User: The target is a HEAT repeat domain-containing protein from Enterobacterales, possibly just one domain of it: MIDEVTKRLIKLTSEGSSATREAALYALGEGAAQTEEVINTLLKATSEGGTGTREAAIRALGRIYRSRK

The starting binder is a nanobody, numbered sequentially along its chain: QVQLVESGGGSVQAGGSLRLSCVASGDTLSIFSVGWFRQAPGKEREGVAALDLLLDETYYADSVKGRFTVSLDNAKNTVYLQMNSLKPEDTALYYCAADSRNRRGTIRPEDFKYWGQGTQVTVSA

Computed backbone of the complex, before any changes:
Amino acid sequence: MIDEVTKRLIKLTSEGSSATREAALYALGEGAAQTEEVINTLLKATSEGGTGTREAAIRALGRIYRSRK
Amino acid sequence: QVQLVESGGGSVQAGGSLRLSCVASGDTLSIFSVGWFRQAPGKEREGVAALDLLLDETYYADSVKGRFTVSLDNAKNTVYLQMNSLKPEDTALYYCAADSRNRRGTIRPEDFKYWGQGTQVTVSA
């Protein structure tokens, strides 16, 4: 079932400083399992954070979409 | 696409114990929540226990608290339901269910996408 790395990254997207949240969103796009919950986490972040958070989520979604092709 | 296969059902006398197993296969990395449900004849399917894999939280129906324990062996993609101090009222067809979303605090059948075939538990007085 869900792996521990993906689980930790999802939790970090809502914890701590904006820098921590941005790093977690970036990491989700680099190598996390492309599950429904990961995609939903990124989609939510595209509309709910500050500019840095939204940008990180958008870039992560772009990387995930590219890797599916 | 996730497949769930239950096992471990059977007949037992009141006060006894059983352990149900549910093996998941297919796209198992997409599973964020798992649960056990049961359905007695003439009744609606009801939630028994659930495990939120994102938050590491467990939820139990009031009627089974202290008697049933849900657990996970993630290396084997297997969910267990340890049922102790069984009562005739626990007699039912037991289902394993899973979903790709975390279902914080929910144990409703409509919130789970994948279902096993069920395993019968019969508790004699």

How does it sit?

Model: Its CDR1 and nearby framework residues surround the target's Met1 and Ile2, while binder Phe32 lies against target Ile2, Ile10, Thr35 and Glu37. In CDR2, Leu53 and Leu54 meet the target's first helix, and Asp56 forms salt bridges with target Lys7 and Lys11. In CDR3, Ser100 hydrogen-bonds to target Glu36, and Arg101 pairs with target Glu37. All structures and binding effects here are computed, not measured, and may be mistaken.

User: In the first round, does Phe32His weaken the interaction?

Model: Yes, it is predicted to weaken it. The phenyl ring rests partly on the target's two isoleucines, and the smaller, more polar histidine probably suits them less well. No reliable pose emerges, so the starting design remains the current lead.

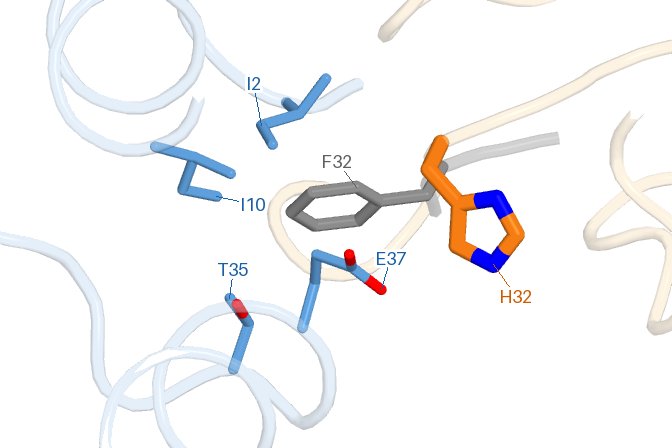
Phe32His beside target Ile2, Ile10, Thr35 and Glu37, with the old side chain gray, the new one orange and target residues blue. Dashes in these pictures mark polar contacts in a single prediction; the text follows the consensus of the predictions, so the two can differ.

User: Characterise the effect of Thr28Ala with Asn102Ser.

Model: Favourable: predicted binding improves, and both changes enter the current lead. CDR1 position 28 only grazes target Met1 and Ile2 either way. In CDR3, Ser102 makes a backbone hydrogen bond with target Glu37, which asparagine hardly reached. Binder Leu29 also meets target Asp3, and Leu54 shifts from target Lys7 to Glu37. Neither change can be credited alone.

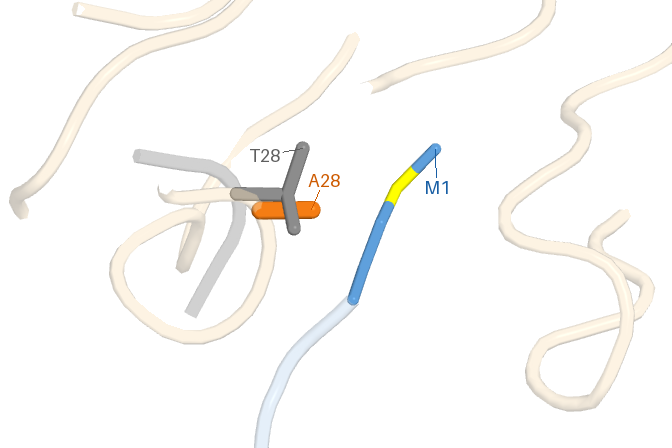
Thr28Ala near target Met1.

User: Does Asp56Gln make the association less stable?

Model: Yes, much less stable in the prediction, with no dependable pose. Neutral glutamine cannot replace aspartate's salt bridges to target Lys7 and Lys11, which suggests that the negative charge matters. Asp56 stays.

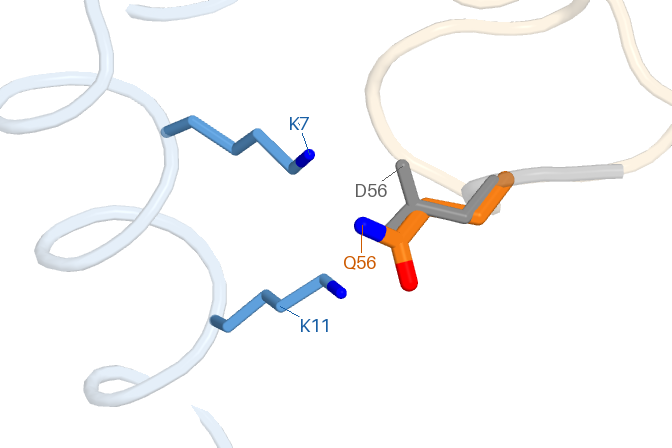
Asp56Gln with target Lys7 and Lys11.

User: Might a variant combining Ser30Arg, Ile31Pro and Asp56Gln bind more poorly?

Model: Yes, far poorer binding is expected, and all three are dropped. Ser30 touches target Thr35, while Ile31 lies on target Met1 and shares a backbone hydrogen bond with target Ile2. Proline has no amide hydrogen to donate, but no trustworthy pose shows whether that matters. Asp56Gln is already very damaging alone, so the CDR1 changes cannot be judged.

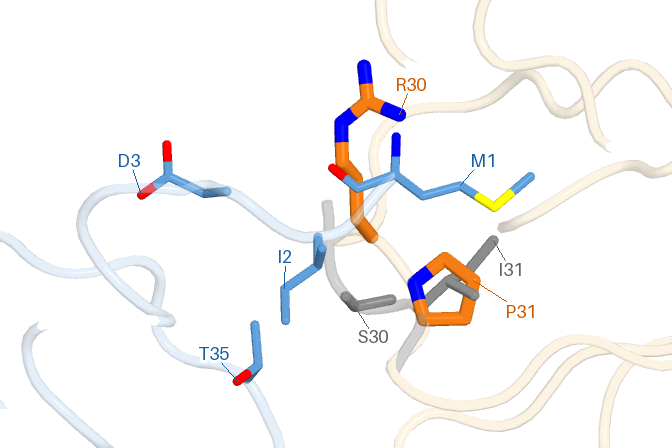
Ile31Pro and Ser30Arg, laid onto the earlier design's pose, near target Met1, Ile2, Asp3 and Thr35.

User: After Phe32Asn, does the binder bind more or less avidly?

Model: Much less avidly, the prediction suggests, and its placement becomes uncertain. A short polar amide probably cannot cover target Ile2 and Ile10 as the ring does. The current lead keeps Phe32.

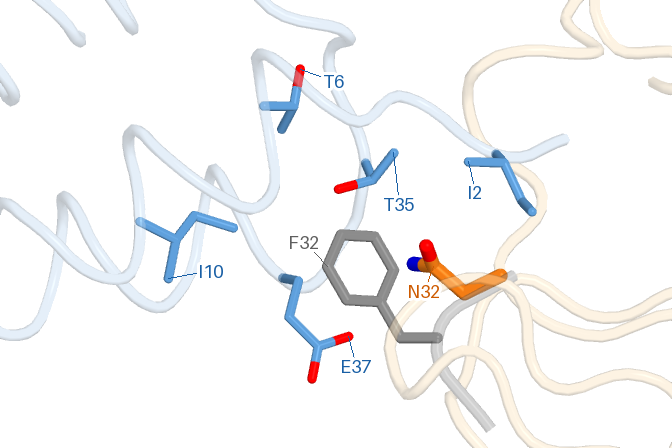
Phe32Asn among target Ile2, Thr6, Ile10, Thr35 and Glu37.

User: Does Leu29Ser leave binding intact?

Model: Yes, and it improves predicted binding, so it joins the current lead. This CDR1 leucine rests against target Asp3, whereas serine only brushes that area. Framework Asn74 and Asn77 engage target Met1 and Ile2 more closely, including a new backbone hydrogen bond from Asn74 to Met1. Binder Ile31 loses its bond to Ile2, and Val34 and Val79 leave Met1. The smaller residue may let the target's N-terminus settle differently.

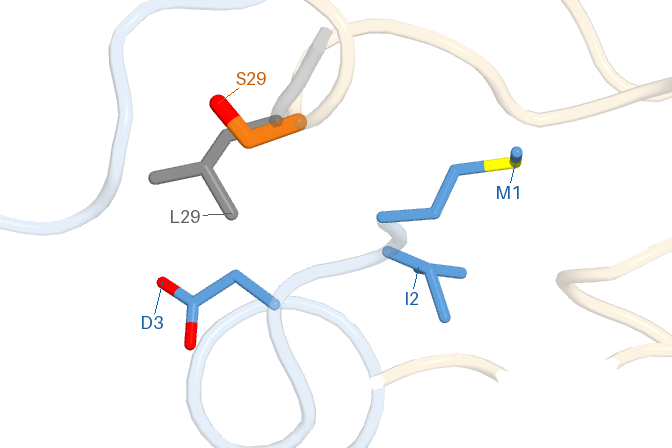
Leu29Ser near target Met1, Ile2 and Asp3.

User: Does Phe32Gln weaken the interaction?

Model: Yes, severely, according to the prediction, and it is discarded. Glutamine is longer than asparagine but likewise gives no credible pose. Reach alone apparently cannot replace a flat, nonpolar face against target Ile2 and Ile10.

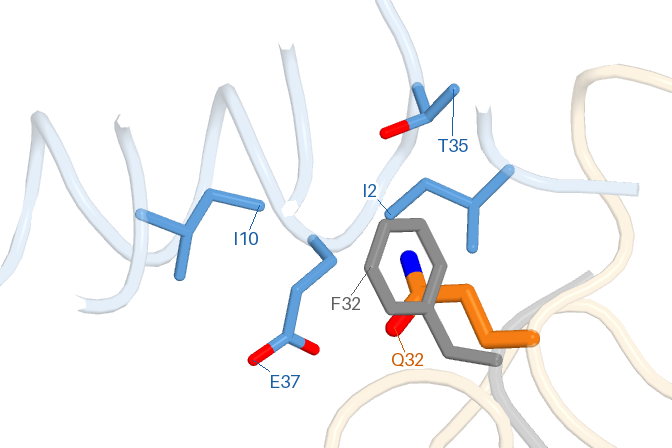
Phe32Gln facing target Ile2, Ile10, Thr35 and Glu37.

User: How would you characterise Leu54Phe with Arg101Gln?

Model: Strongly unfavourable: predicted binding suffers, and neither is kept. Leu54 sits against target Ile10 and Glu37, while Arg101 touches target Glu36 and Asn40 and forms a salt bridge with Glu37. The pair adds bulk at one site and removes charge at the other. With no reliable pose, the cause stays unresolved.

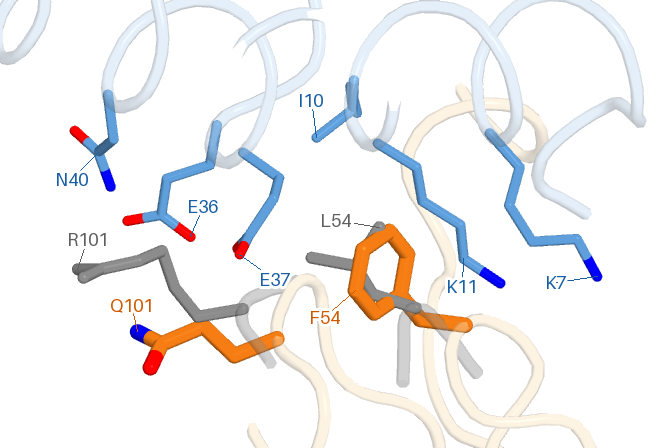
Leu54Phe and Arg101Gln with target Lys7, Ile10, Lys11, Glu36, Glu37 and Asn40.

User: On the current lead, does Phe32His make the association less stable?

Model: Yes, this time the predicted loss is large, again without a settled pose. Phenylalanine still covers the same four target residues, and the changes adopted elsewhere do not seem to make a small polar ring acceptable. Phe32 stays.

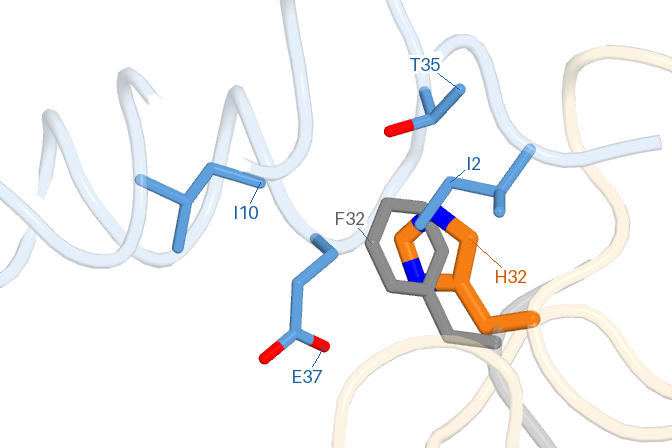
Phe32His against target Ile2, Ile10, Thr35 and Glu37.

User: Might Phe32Tyr, Thr58Pro and Arg101Val together give poorer binding?

Model: No, the variant is expected to bind better and becomes the current lead. Tyr32 keeps the ring's contacts and adds a hydrogen bond to target Thr35. CDR2 position 58 has no lasting target contact before or after. Val101 still touches target Glu36 but gives up Asn40 and the Glu37 salt bridge. Binder Leu54 regains target Lys7, while Ser30, Leu72 and Asn74 lose some packing. The tyrosine's bond is a plausible contributor, though nothing isolates it.

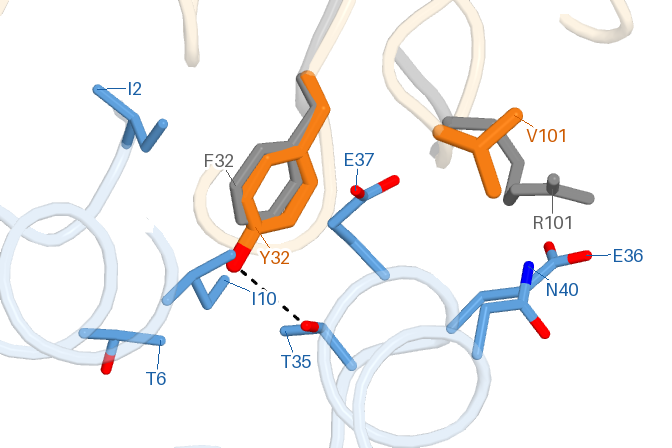
Phe32Tyr and Arg101Val with target Ile2, Thr6, Ile10, Thr35, Glu36, Glu37 and Asn40.

User: With Leu54Val, is binding more or less avid?

Model: Apparently neither; predicted binding looks about the same, and Leu54 is retained. Leucine presses on target Lys7, Ile10 and Glu37, whereas the shorter valine only skims them. Binder Asn74 regains contact with target Ile2, perhaps compensating.

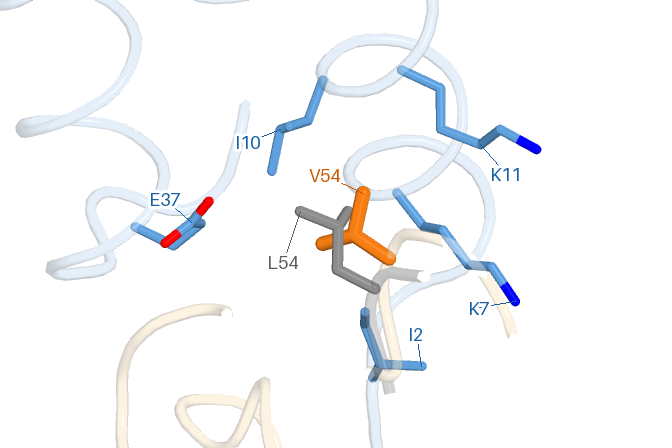
Leu54Val near target Ile2, Lys7, Ile10, Lys11 and Glu37.

User: Does Leu54Arg leave binding intact?

Model: No, it is predicted to impair binding badly, leaving no dependable pose. A long, positively charged side chain probably fits poorly beside the target's nonpolar Ile10 and positive Lys7 and Lys11, despite nearby Glu37. The current lead is unchanged.

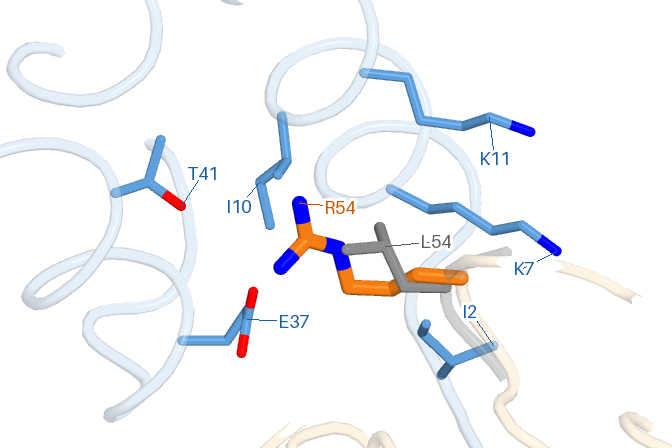
Leu54Arg, laid onto the earlier design's pose, among target Ile2, Lys7, Ile10, Lys11, Glu37 and Thr41.

User: Does Leu53Ile weaken the interaction?

Model: Yes, the modelled interaction weakens, so Leu53 stays. Isoleucine keeps the contact with target Ile2 and the backbone hydrogen bond to target Lys7, and adds Met1. However, binder Asn74 loses its backbone bond to target Met1 and its hydrogen bond to target Glu4. Binder Ile31, Leu54 and Leu72 gain contacts, so the balance does not clearly explain the decline.

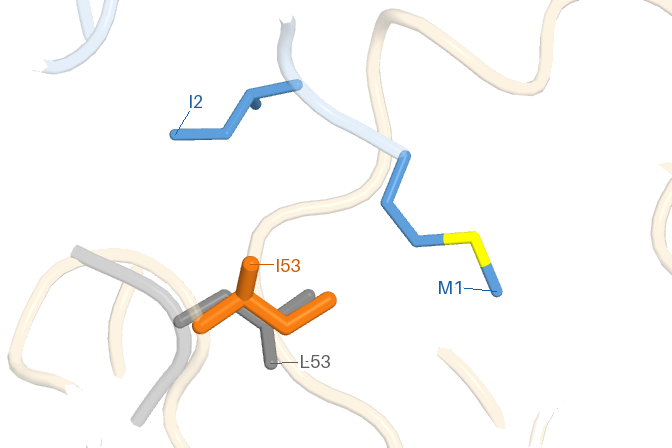
Leu53Ile beside target Met1 and Ile2.

User: Characterise the effect of Leu55Tyr.

Model: Favourable: computed binding improves, and Tyr55 enters the current lead. Neither residue at this CDR2 position holds a persistent contact with the target. Framework Leu72 returns to target Met1, but the contacts offer little explanation otherwise.

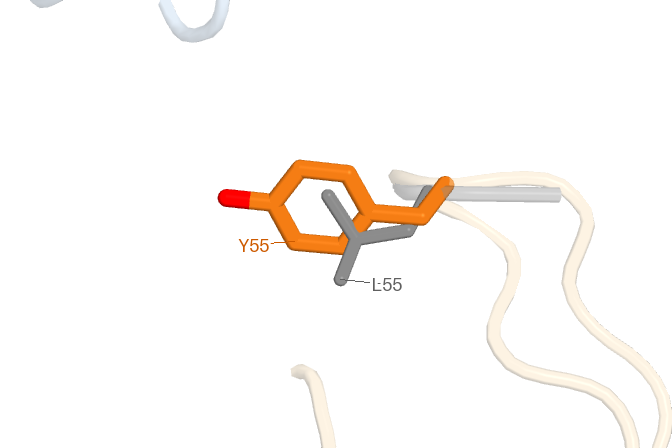
Leu55Tyr, with no target residue close enough to be drawn.

User: Do Leu54Trp and Ser100Arg make the association less stable?

Model: Yes, far less stable in the prediction, and both are set aside. Leu54 fits among target Lys7, Ile10, Lys11 and Glu37, and Ser100 hydrogen-bonds to target Glu36. Both replacements are much larger and could crowd the interface, but the variant has no convincing pose and either could be responsible.

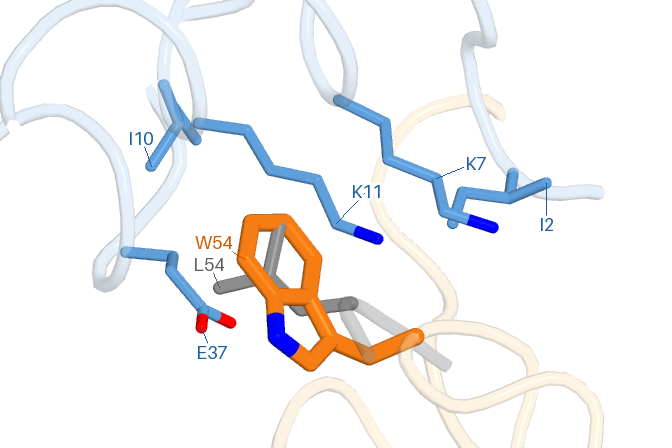
Leu54Trp amid target Ile2, Lys7, Ile10, Lys11 and Glu37.

User: Might the Tyr32Ala variant bind more poorly?

Model: Yes, much poorer binding is expected, so Tyr32 remains. Alanine only grazes target Ile2, giving up the ring's packing and the hydrogen bond to target Thr35. Binder Asn74 also loses bonds to target Met1 and Glu4. New backbone bonds from binder Ala28 and Ile31 apparently cannot make up for this.

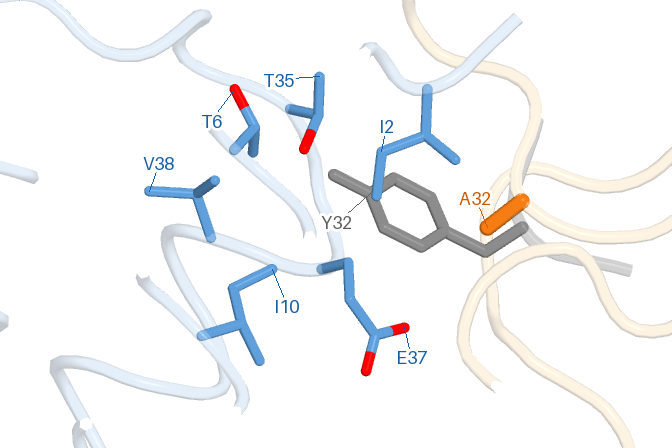
Tyr32Ala with target Ile2, Thr6, Ile10, Thr35, Glu37 and Val38.

User: After Tyr32Arg and Asp56Ile, is binding more or less avid?

Model: Far less avid, the prediction indicates, with no reliable placement, and neither is adopted. The pair removes both the ring on the target's isoleucines and the salt bridge to target Lys7. Earlier rounds suggest each loss is costly, though their shares cannot be separated here.

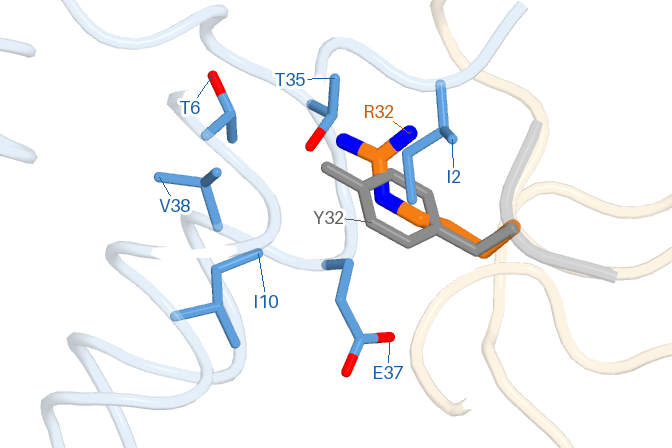
Tyr32Arg, laid onto the earlier design's pose, near target Ile2, Thr6, Ile10, Thr35, Glu37 and Val38.

User: Does Tyr32Trp leave binding intact?

Model: No, it greatly impairs predicted binding and is not kept. Tryptophan still hydrogen-bonds to target Thr35 and touches Ile2, Ile10 and Glu37, even reaching target Thr6 and Lys7. Binder Ser30 regains Thr35, while Asn74 loses its bond to target Glu4. These contacts hardly explain so large a drop, though the bigger ring may strain the fit.

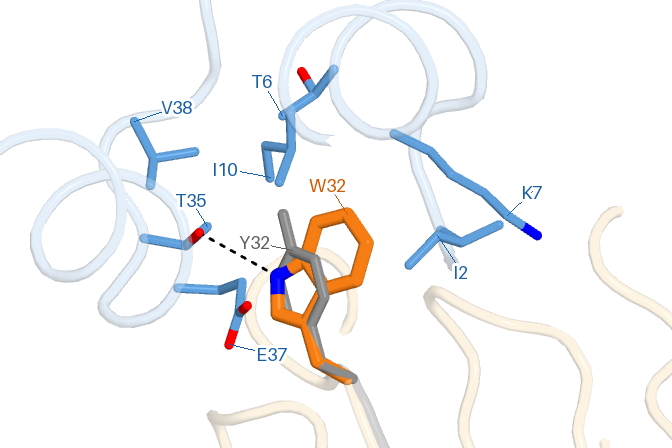
Tyr32Trp among target Ile2, Thr6, Lys7, Ile10, Thr35, Glu37 and Val38.

User: Which design comes out best overall?

Model: The one carrying Thr28Ala, Leu29Ser, Phe32Tyr, Leu55Tyr, Thr58Pro, Arg101Val and Asn102Ser. It is predicted to bind far better than the start, with moderate confidence in its interface. Its sequence is: QVQLVESGGGSVQAGGSLRLSCVASGDASSIYSVGWFRQAPGKEREGVAALDLLYDEPYYADSVKGRFTVSLDNAKNTVYLQMNSLKPEDTALYYCAADSVSRRGTIRPEDFKYWGQGTQVTVSA

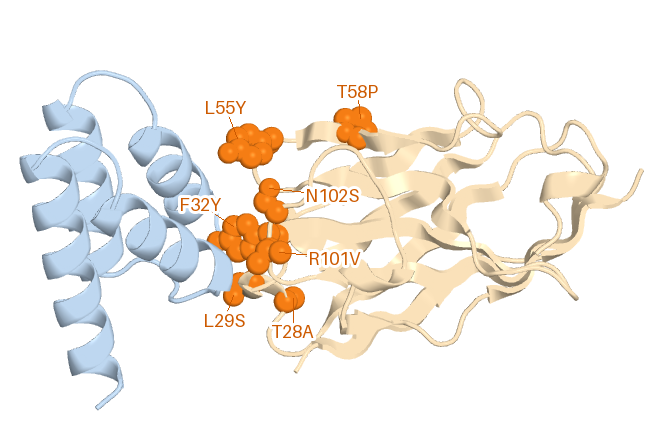
The whole final complex, with the target pale blue, the binder pale orange and side chains that differ from the start as orange spheres.

User: What does this target want from a binder?

Model: The predictions favour tyrosine or phenylalanine at binder position 32, covering target Ile2, Ile10, Thr35 and Glu37. In CDR2 they favour leucine at 53, a modest aliphatic residue at 54, and aspartate at 56 facing target Lys7. Serine is preferred to leucine at 29, and tyrosine to leucine at 55.

In the best model, binder Ile31 and framework residues, notably Asn74 and Asn77, hold the target's N-terminus. Binder Ser100, Val101, Ser102 and Lys113 meet target Glu36 and Glu37, though none is varied alone.

The predictions argue against smaller residues, polar amides or tryptophan at 32, isoleucine at 53, arginine at 54, and losing the charge at 56. Large aromatics at 54 are also suspect, but appear only alongside other changes.